Reading a Nanobody Interface, One Edit at a Time

Molybdopterin synthase catalytic subunit, here from Pseudomonadota, helps build the molybdenum cofactor. The site on it that concerns us poses a mixed chemical problem. Greasy and aromatic side chains lie beside lysine, glutamine and glutamate, and several backbone groups are open to hydrogen bonds. A binder has to cover the greasy parts without burying charge where nothing repays it, and still satisfy the polar edges. The structures and the binding changes described here are all computed; none has been measured.

The target sequence is: MDKIIIQPQDFDLTTEVNLTKGDDSDIGAVVSFVGTVRDLDNESITKMTLEHYPQMTEKALVSIANQAHQRWQLGNITIIHRIGDLSVNDQIVLVITTSKHRKSAFESCEFIMDYLKTQAPFWKKEHTEDSSKWVESKTTDEDQSNSWD

The binder is a nanobody, a single antibody domain that binds mainly through three loops, CDR1, CDR2 and CDR3. Its starting sequence is: QVQLVESGGGLVQPGGSLRLSCAASGFTFSNYIEGWFRQDPGKEREFVAALLVSLGITAYADSVKGRFTISRDNAKNTLYLQMNNPKPEDTAVYYCARLDLRERTGSPENMHYWGQGTQVTVSS

Modelled complex:
Amino acid sequence: MDKIIIQPQDFDLTTEVNLTKGDDSDIGAVVSFVGTVRDLDNESITKMTLEHYPQMTEKALVSIANQAHQRWQLGNITIIHRIGDLSVNDQIVLVITTSKHRKSAFESCEFIMDYLKTQAPFWKKEHTEDSSKWVESKTTDEDQSNSWD
Amino acid sequence: QVQLVESGGGLVQPGGSLRLSCAASGFTFSNYIEGWFRQDPGKEREFVAALLVSLGITAYADSVKGRFTISRDNAKNTLYLQMNNPKPEDTAVYYCARLDLRERTGSPENMHYWGQGTQVTVSS
């Protein structure tokens, strides 16, 4: 069963990998992606604030997972995305895909991340000692999402 | 150059129906949230319904669930609000709005583009 959660709490990668694969002996591949808060080259980030669009963001993540199931033969999918205030090096997002063979697991994990970054309504505000600002979507993220069409 | 234009407002009796339209022009991207908001004079604008266009996902305020339906006609680039069983408390100026998911500046509660509004009056 897929697990798709938006939460302020951190997550443990090993625990979630084990739960996602479970005892399914038909699963031969597990791929995980962990996104973390990184420092900016030009300014030191002190905090990142993550917000979502209530009702829509969770439904969007479910829709993206369902699209992955339509495109590949997958086992369980886990998506955990954090919200609220995070510090540099904190985990932000976890995507776990499972499949019989490695190609589907790799491709579906990348697909989910590309679509999540563009279609799931999340907002990031980056804080430095002097200021804060909302982060705009990047053209490269849109180009990657569009490549799956 | 971008524009949102509401139409279809007017007087409606309780228990009747009314459909609002919002024609969009000048937009060149496909990844956005479109929605309806309403406002009485002297009050803050209130969320009514929204549509995440790329995925077809909808959200509704509790006060209108089961009575109002948001939808869109992609060929006409037009957003609709079907108002069934309206009540006197639904009387307001209704605005359509659009939020560009590439332009995630400001808080997520602030839509980027607004129409001029259309008055809906539910007789009591």

Residues are numbered sequentially along each chain, not by an antibody scheme. In the starting model, binder CDR2 residues A50, L52, L55 and I57 lie over the target helix that carries M56, K59 and A60. Binder I33, in CDR1, sits against target Y53, M56 and P121. Binder CDR3 covers target W123, with L99, L101, R104 and P108 all touching it. Each variant below is built on the current lead, the best design so far, and compared with it.

1. Q: Binder S107 sits in CDR3, near target W134. Is S107G expected to increase the affinity of the binder for the target?

A: Yes, an increase is expected, and G107 is carried forward. The serine makes only slight contact with W134, and the glycine lies just as lightly against W123 and W134. Neighboring G106 even loses its backbone hydrogen bond to W134. The contacts therefore don't account for the gain. Glycine's small size and flexibility may let the loop settle better, but that is an inference.

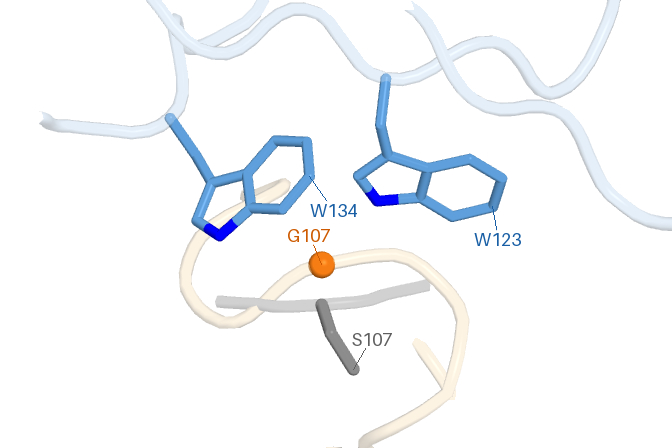
Close-up of S107G, with the old side chain in gray, the new residue in orange and target residues W123 and W134 in blue. Throughout, dashed lines are the polar contacts of just the one model drawn; the discussion ignores those that don't recur across predictions.

2. Q: Binder I33, in CDR1, rests on target Y53, M56 and P121. What's the binding verdict on I33D?

A: Unfavorable: weaker binding is predicted, so I33 stays. The aspartate keeps no lasting contact with the target, and the whole modelled pose shifts. Framework residues F37 and F47 pick up contacts with Y53, Q55 and M56, while N31 loses its hydrogen bond to the backbone of T118. The likely reason is that a negative charge is a poor replacement for a greasy side chain among greasy neighbors.

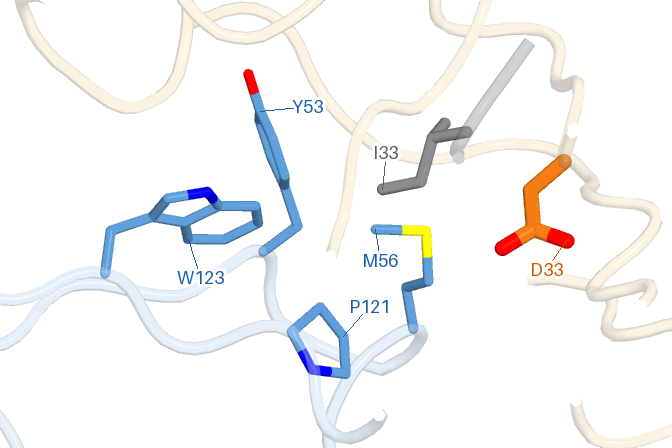
Close-up of I33D, with target residues Y53, M56, P121 and W123.

3. Q: Binder L101, in CDR3, touches target P121 and W123. What is the expected affinity change for the L101F variant?

A: A decrease, so the current lead keeps L101. The phenylalanine still meets W123 but exchanges P121 for Q119. Nearby, R104 loses its side-chain hydrogen bond to the backbone of T118, and T105 loses contact with E136. Phenylalanine is greasy too, so size is the likelier problem: the bulkier ring may disturb the loop around it.

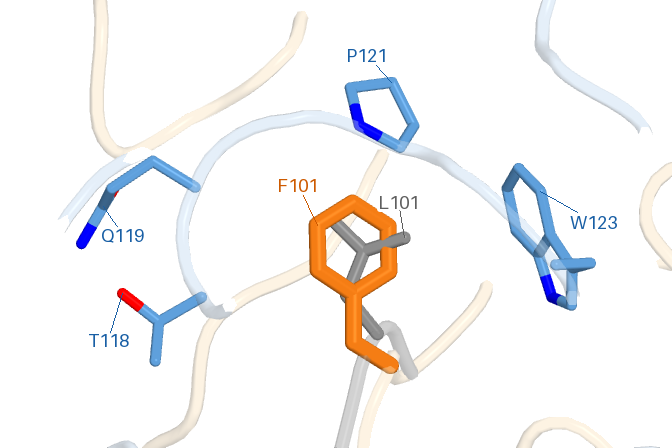
Close-up of L101F, with target residues T118, Q119, P121 and W123.

4. Q: Two CDR2 residues change together, one growing and one shrinking: A50W and I57A. Is the pair expected to increase the affinity of the binder for the target?

A: No; a decrease is expected, and neither edit is kept. W50 gains firm contact with target Y53 and M56, where the alanine had little. A57 keeps K59 but gives up the isoleucine's contacts with M56 and A60. L55 now reaches S63 and I64, yet L101 lets go of W123. The added aromatic surface apparently doesn't repay what is lost, though the pair can't show which edit does the harm.

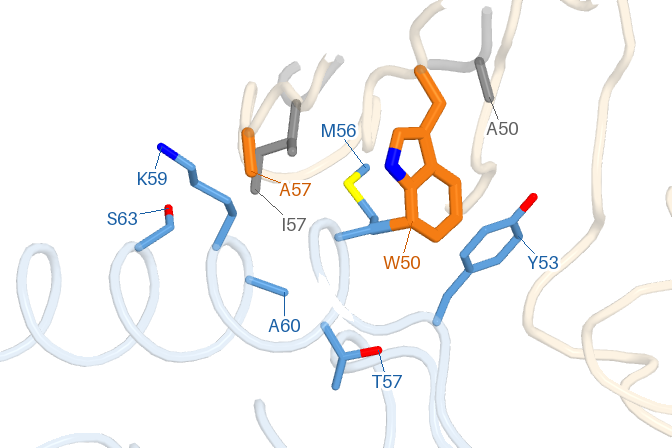
Close-up of I57A and A50W, with target residues Y53, M56, T57, K59, A60 and S63.

5. Q: Binder A59, at the end of CDR2, touches target Q55 and M56. What's the binding verdict on A59L?

A: Favorable: stronger binding is predicted, and L59 joins the current lead. The longer side chain keeps Q55 and M56 and adds Y53 and K59. This comes at a price, since Y60 loses its backbone hydrogen bond to Q55 and T105 loses contact with E136. The gain suggests that the extra greasy surface outweighs those losses.

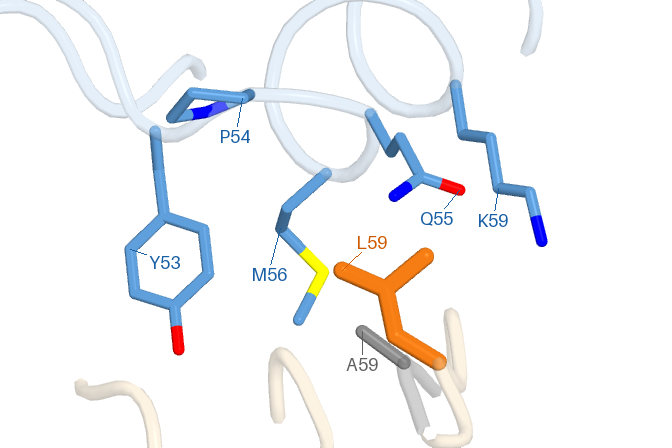
Close-up of A59L, with target residues Y53, P54, Q55, M56 and K59.

6. Q: The same position now goes to the other extreme. What is the expected affinity change for the L59G variant?

A: A large decrease, so L59 stays. Glycine has no side chain, and the contacts with target Y53, Q55 and K59 vanish, leaving only a light touch on M56. A50 moves onto M56, which doesn't make up the difference. With A59L, this points to greasy surface at position 59 as something the predicted interface relies on.

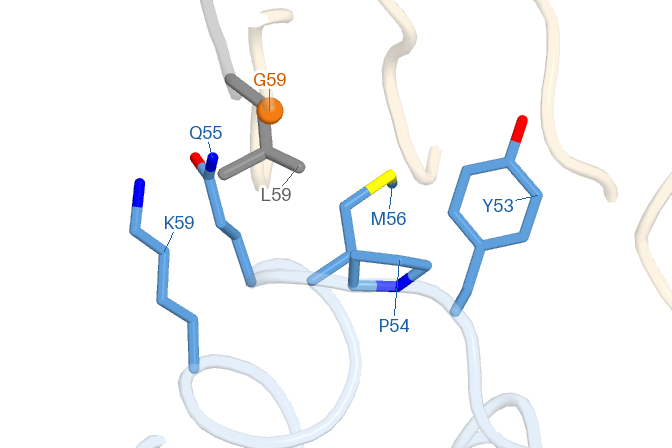
Close-up of L59G, with target residues Y53, P54, Q55, M56 and K59.

7. Q: The next variant pairs a small trim in CDR2, I57V, with a charge removal in CDR3, E103N. Is it expected to increase the affinity of the binder for the target?

A: Yes, an increase is expected, and both V57 and N103 are carried forward. V57 keeps target M56 and K59 but gives up A60. E103 had no lasting contact, while N103 lightly touches E136. Around them, L55 reaches S63, T105 regains E136, and R104 adds a backbone hydrogen bond to E136, though N31 loses its bond to T118. Removing a negative charge close to E136 may help, but the two edits aren't separated.

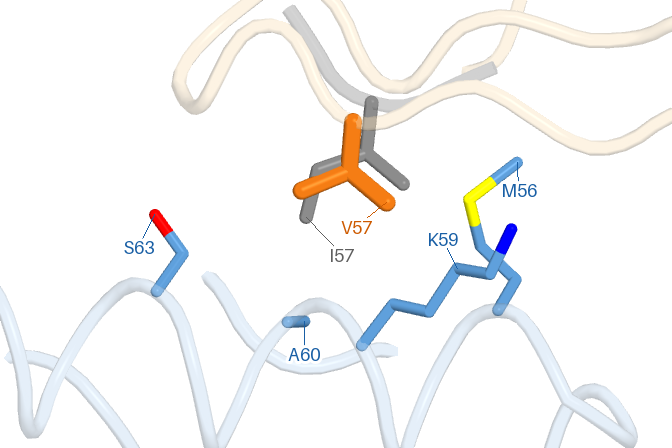
Close-up of I57V, with target residues M56, K59, A60 and S63.

8. Q: Neither F29, in CDR1, nor E109, in CDR3, has a lasting contact with the target. What's the binding verdict on F29S with E109Y?

A: Indifferent: no real change is predicted, and the current lead stands. S29 still touches nothing. Y109 lies against target P54, and its side chain hydrogen-bonds to the backbone of H52. Meanwhile L55 loses S63 and R104 loses its backbone bond to E136. New contacts offset by lost ones would fit a level result.

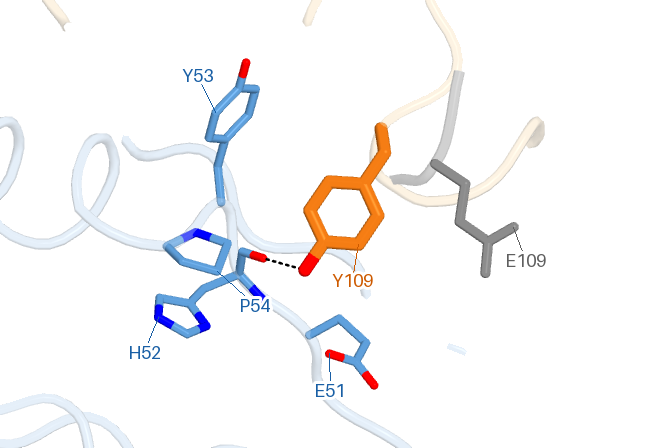
Close-up of E109Y, with target residues E51, H52, Y53 and P54.

9. Q: F29S returns, now beside L99K in CDR3, where the leucine rests on target W123. What is the expected affinity change for this variant?

A: A decrease, so neither edit is adopted. K99 still touches W123, so the contact survives in name. However, R104 loses its side-chain hydrogen bonds to the backbones of T118 and A120. A charged side chain probably suits the face of a tryptophan less well than a greasy one here, but with two edits that remains provisional.

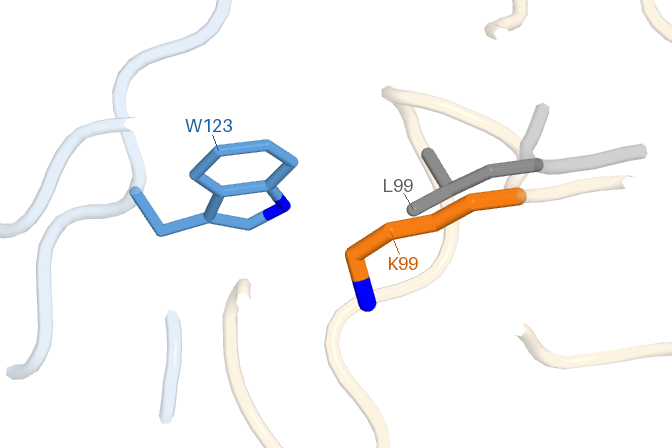
Close-up of L99K, with target residue W123.

10. Q: Two positions go back to their starting residues: L59A in CDR2 and G107S in CDR3. Is this variant expected to increase the affinity of the binder for the target?

A: No; a decrease is expected, and L59 and G107 remain. A59 gives up target Y53 while keeping Q55 and M56. S107 loses the backbone hydrogen bond that G107 makes to W123 in the current lead. Y60 recovers its backbone bond to Q55, evidently not enough to compensate. The result agrees with the earlier gains at both positions without dividing the loss between them.

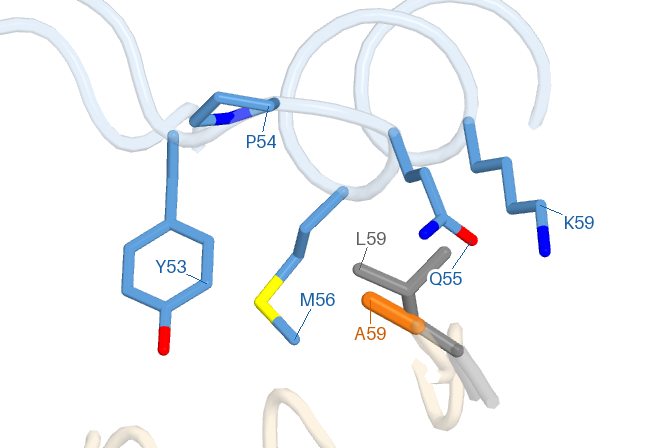
Close-up of L59A, with target residues Y53, P54, Q55, M56 and K59.

11. Q: Binder L52, in CDR2, sits on target M56. What's the binding verdict on L52R?

A: Unfavorable: much weaker binding is predicted, so L52 stays. On contacts alone this looks surprising. R52 keeps M56, touches Q119, and hydrogen-bonds to both its side chain and its backbone; S54 bonds to Q119 as well. A plausible reading is that placing a positive charge in a greasy spot costs more than the new hydrogen bonds return. Counting bonds is not enough.

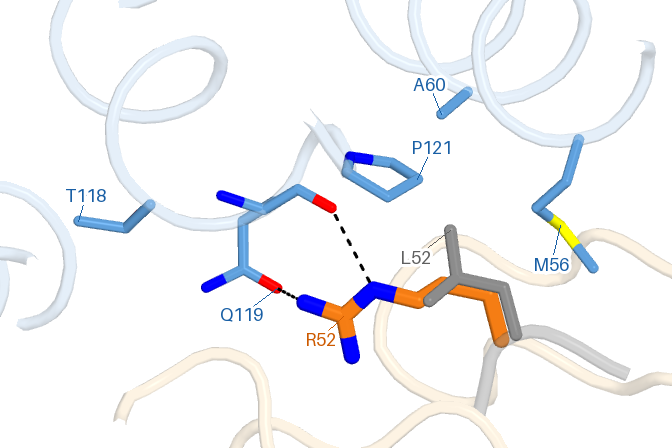
Close-up of L52R, with target residues M56, A60, T118, Q119 and P121.

12. Q: This variant combines L52S in CDR2 with R104Y in CDR3. The arginine's side chain hydrogen-bonds to the backbones of target T118, A120 and F122. What is the expected affinity change?

A: A decrease, and both original residues are kept. S52 has little left to offer M56. Y104 holds on to W123, gains W134 and hydrogen-bonds to E51, but the arginine's bonds to three backbones are gone, as is its own backbone bond to E136. Tyrosine can't match the long, charged arginine's reach, which may explain part of the loss; the share due to L52S is unknown.

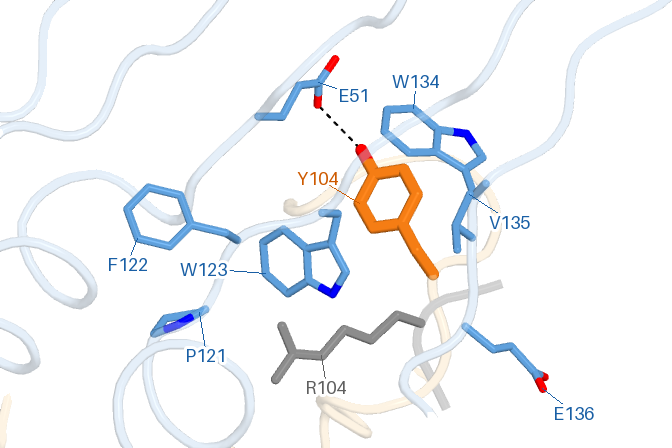
Close-up of R104Y, with target residues E51, P121, F122, W123, W134, V135 and E136.

13. Q: Here F29S stands alone. Is it expected to increase the affinity of the binder for the target?

A: No; no change is expected, and F29 stays. Neither residue has a lasting contact with the target. Elsewhere N31 gains a side-chain hydrogen bond to the backbone of T118, while L55 loses S63 and R104 loses its backbone bond to E136. A position away from the interface has little direct leverage, which would fit this outcome.

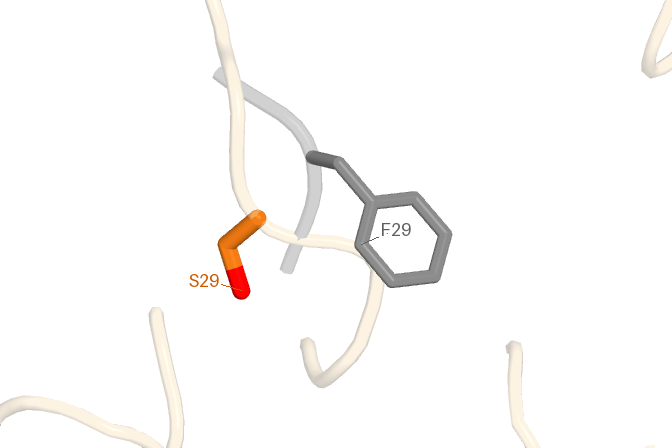
Close-up of F29S, where no target residue is close enough to be drawn.

14. Q: L99K also gets a test of its own. What's the binding verdict?

A: Unfavorable: weaker binding is predicted, and L99 stays. As in the paired variant, K99 still touches target W123, while R104 loses its side-chain bonds to the backbones of T118 and A120. With F29S neutral by itself, the lysine now looks like the main source of the earlier loss. Its charge is the likely fault, since the contact with W123 is still there.

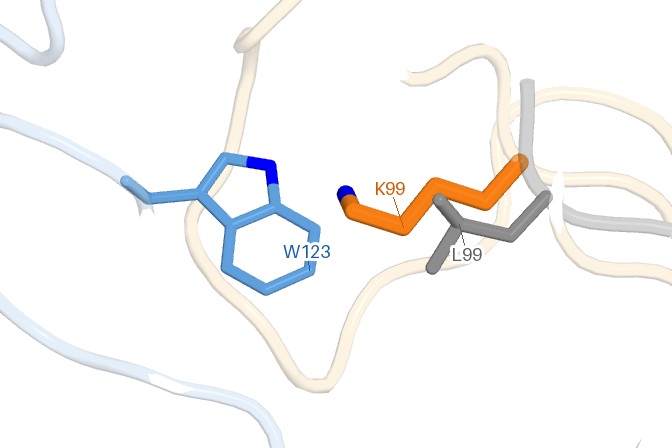
Close-up of L99K tested alone, with target residue W123.

15. Q: A larger greasy residue enters CDR1 and a smaller polar one enters CDR3: I33F with N103S. What is the expected affinity change for this variant?

A: A decrease, so I33 and N103 are retained. F33 keeps target Y53 and gains M56 but loses P121. S103 touches E136 as lightly as the asparagine did. L55 also loses S63, while N31 gains its bond to T118. The bulkier ring may fit less well than isoleucine, but the pairing leaves that unproven.

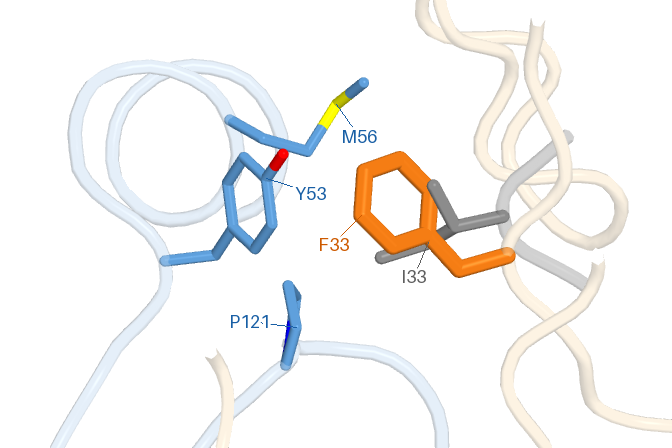
Close-up of I33F, with target residues Y53, M56 and P121.

16. Q: E109Y now appears without a partner. Is it expected to increase the affinity of the binder for the target?

A: No; no change is expected, and E109 stays. The glutamate has no lasting contact, whereas Y109 lies against target Y53 and P54. That extra aromatic contact brings no predicted benefit, and the contacts don't say why. It is a useful caution: touching more of the target is not the same as binding it more tightly.

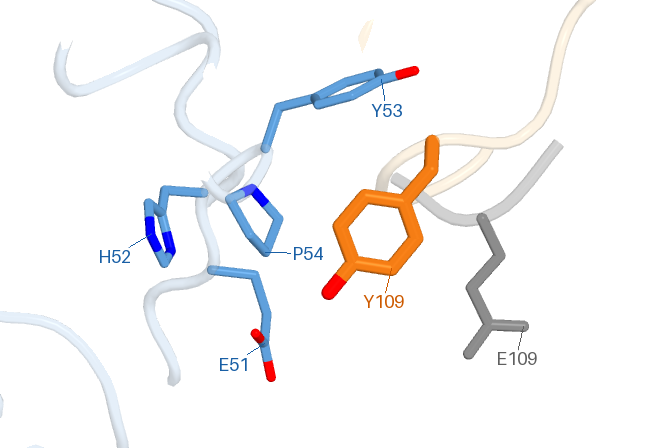
Close-up of E109Y tested alone, with target residues E51, H52, Y53 and P54.

17. Q: Two greasy contact residues become larger aromatics: L55W in CDR2 and L101Y in CDR3. What's the binding verdict?

A: Unfavorable: much weaker binding is predicted, and both leucines stay. W55 keeps target I64 and Q119 and reaches Q67 and Y115, but loses A60 and S63. Y101 keeps P121 and W123, adds Q119 and A120, and hydrogen-bonds to the Q119 backbone. Yet the pose shifts, and R104 loses its bonds to T118, A120 and E136. The added bulk may force that shift, though the blame can't be assigned to either edit.

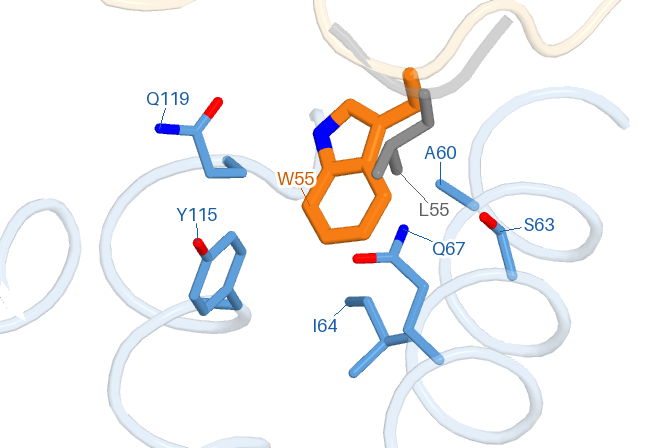
Close-up of L55W, with target residues A60, S63, I64, Q67, Y115 and Q119.

The best design overall therefore carries four edits: S107G, A59L, I57V and E103N. Its predicted binding is far stronger than the starting design's, and the model is confident in its interface. The final sequence is: QVQLVESGGGLVQPGGSLRLSCAASGFTFSNYIEGWFRQDPGKEREFVAALLVSLGVTLYADSVKGRFTISRDNAKNTLYLQMNNPKPEDTAVYYCARLDLRNRTGGPENMHYWGQGTQVTVSS

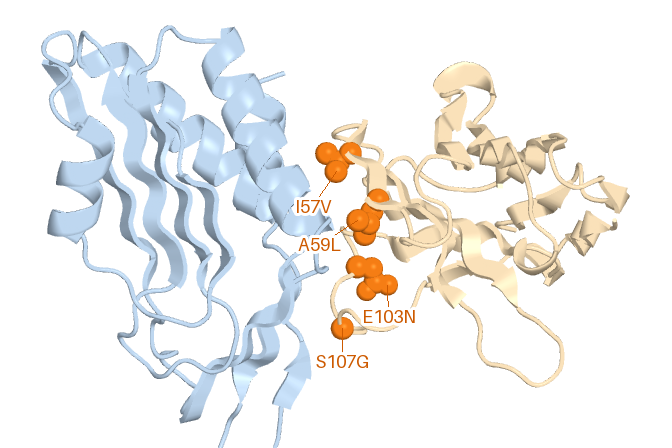
The whole final complex, with the target in pale blue, the binder in pale orange and the side chains that differ from the start as orange spheres.

What does this target want from a binder? Over the helix carrying M56, K59, A60, S63 and I64, the predictions favor compact greasy side chains in CDR2. Leucine at 59 has the clearest support: alanine is predicted to be weaker and glycine far weaker. Leucine at 52 also matters, since arginine there is strongly disfavored. Leucine at 55 and valine at 57 serve the final design well, but their alternatives were tested only in pairs.

Against Y53 and P121, isoleucine at 33 is favored over aspartate, and probably over phenylalanine. Around P121 and W123, the predictions favor leucine at 99 over lysine and leucine at 101 over phenylalanine. Glycine suits position 107, for reasons the contacts only partly show.

The polar edge wants something different. Arginine at 104 reaches the backbones of T118, A120 and F122, and its replacement by tyrosine did poorly, though only alongside another edit. R102 forms a salt bridge with E142 in the final model, a feature no variant tested. Near E136, a neutral residue at 103 may be better than a negative one.

What should be avoided is charge placed among the greasy contacts, and bulky aromatics where a leucine or isoleucine already fits. Positions 29 and 109 appear tolerant, so changes there promise little. Above all, a new contact is worth having only if the rest of the interface stays in place.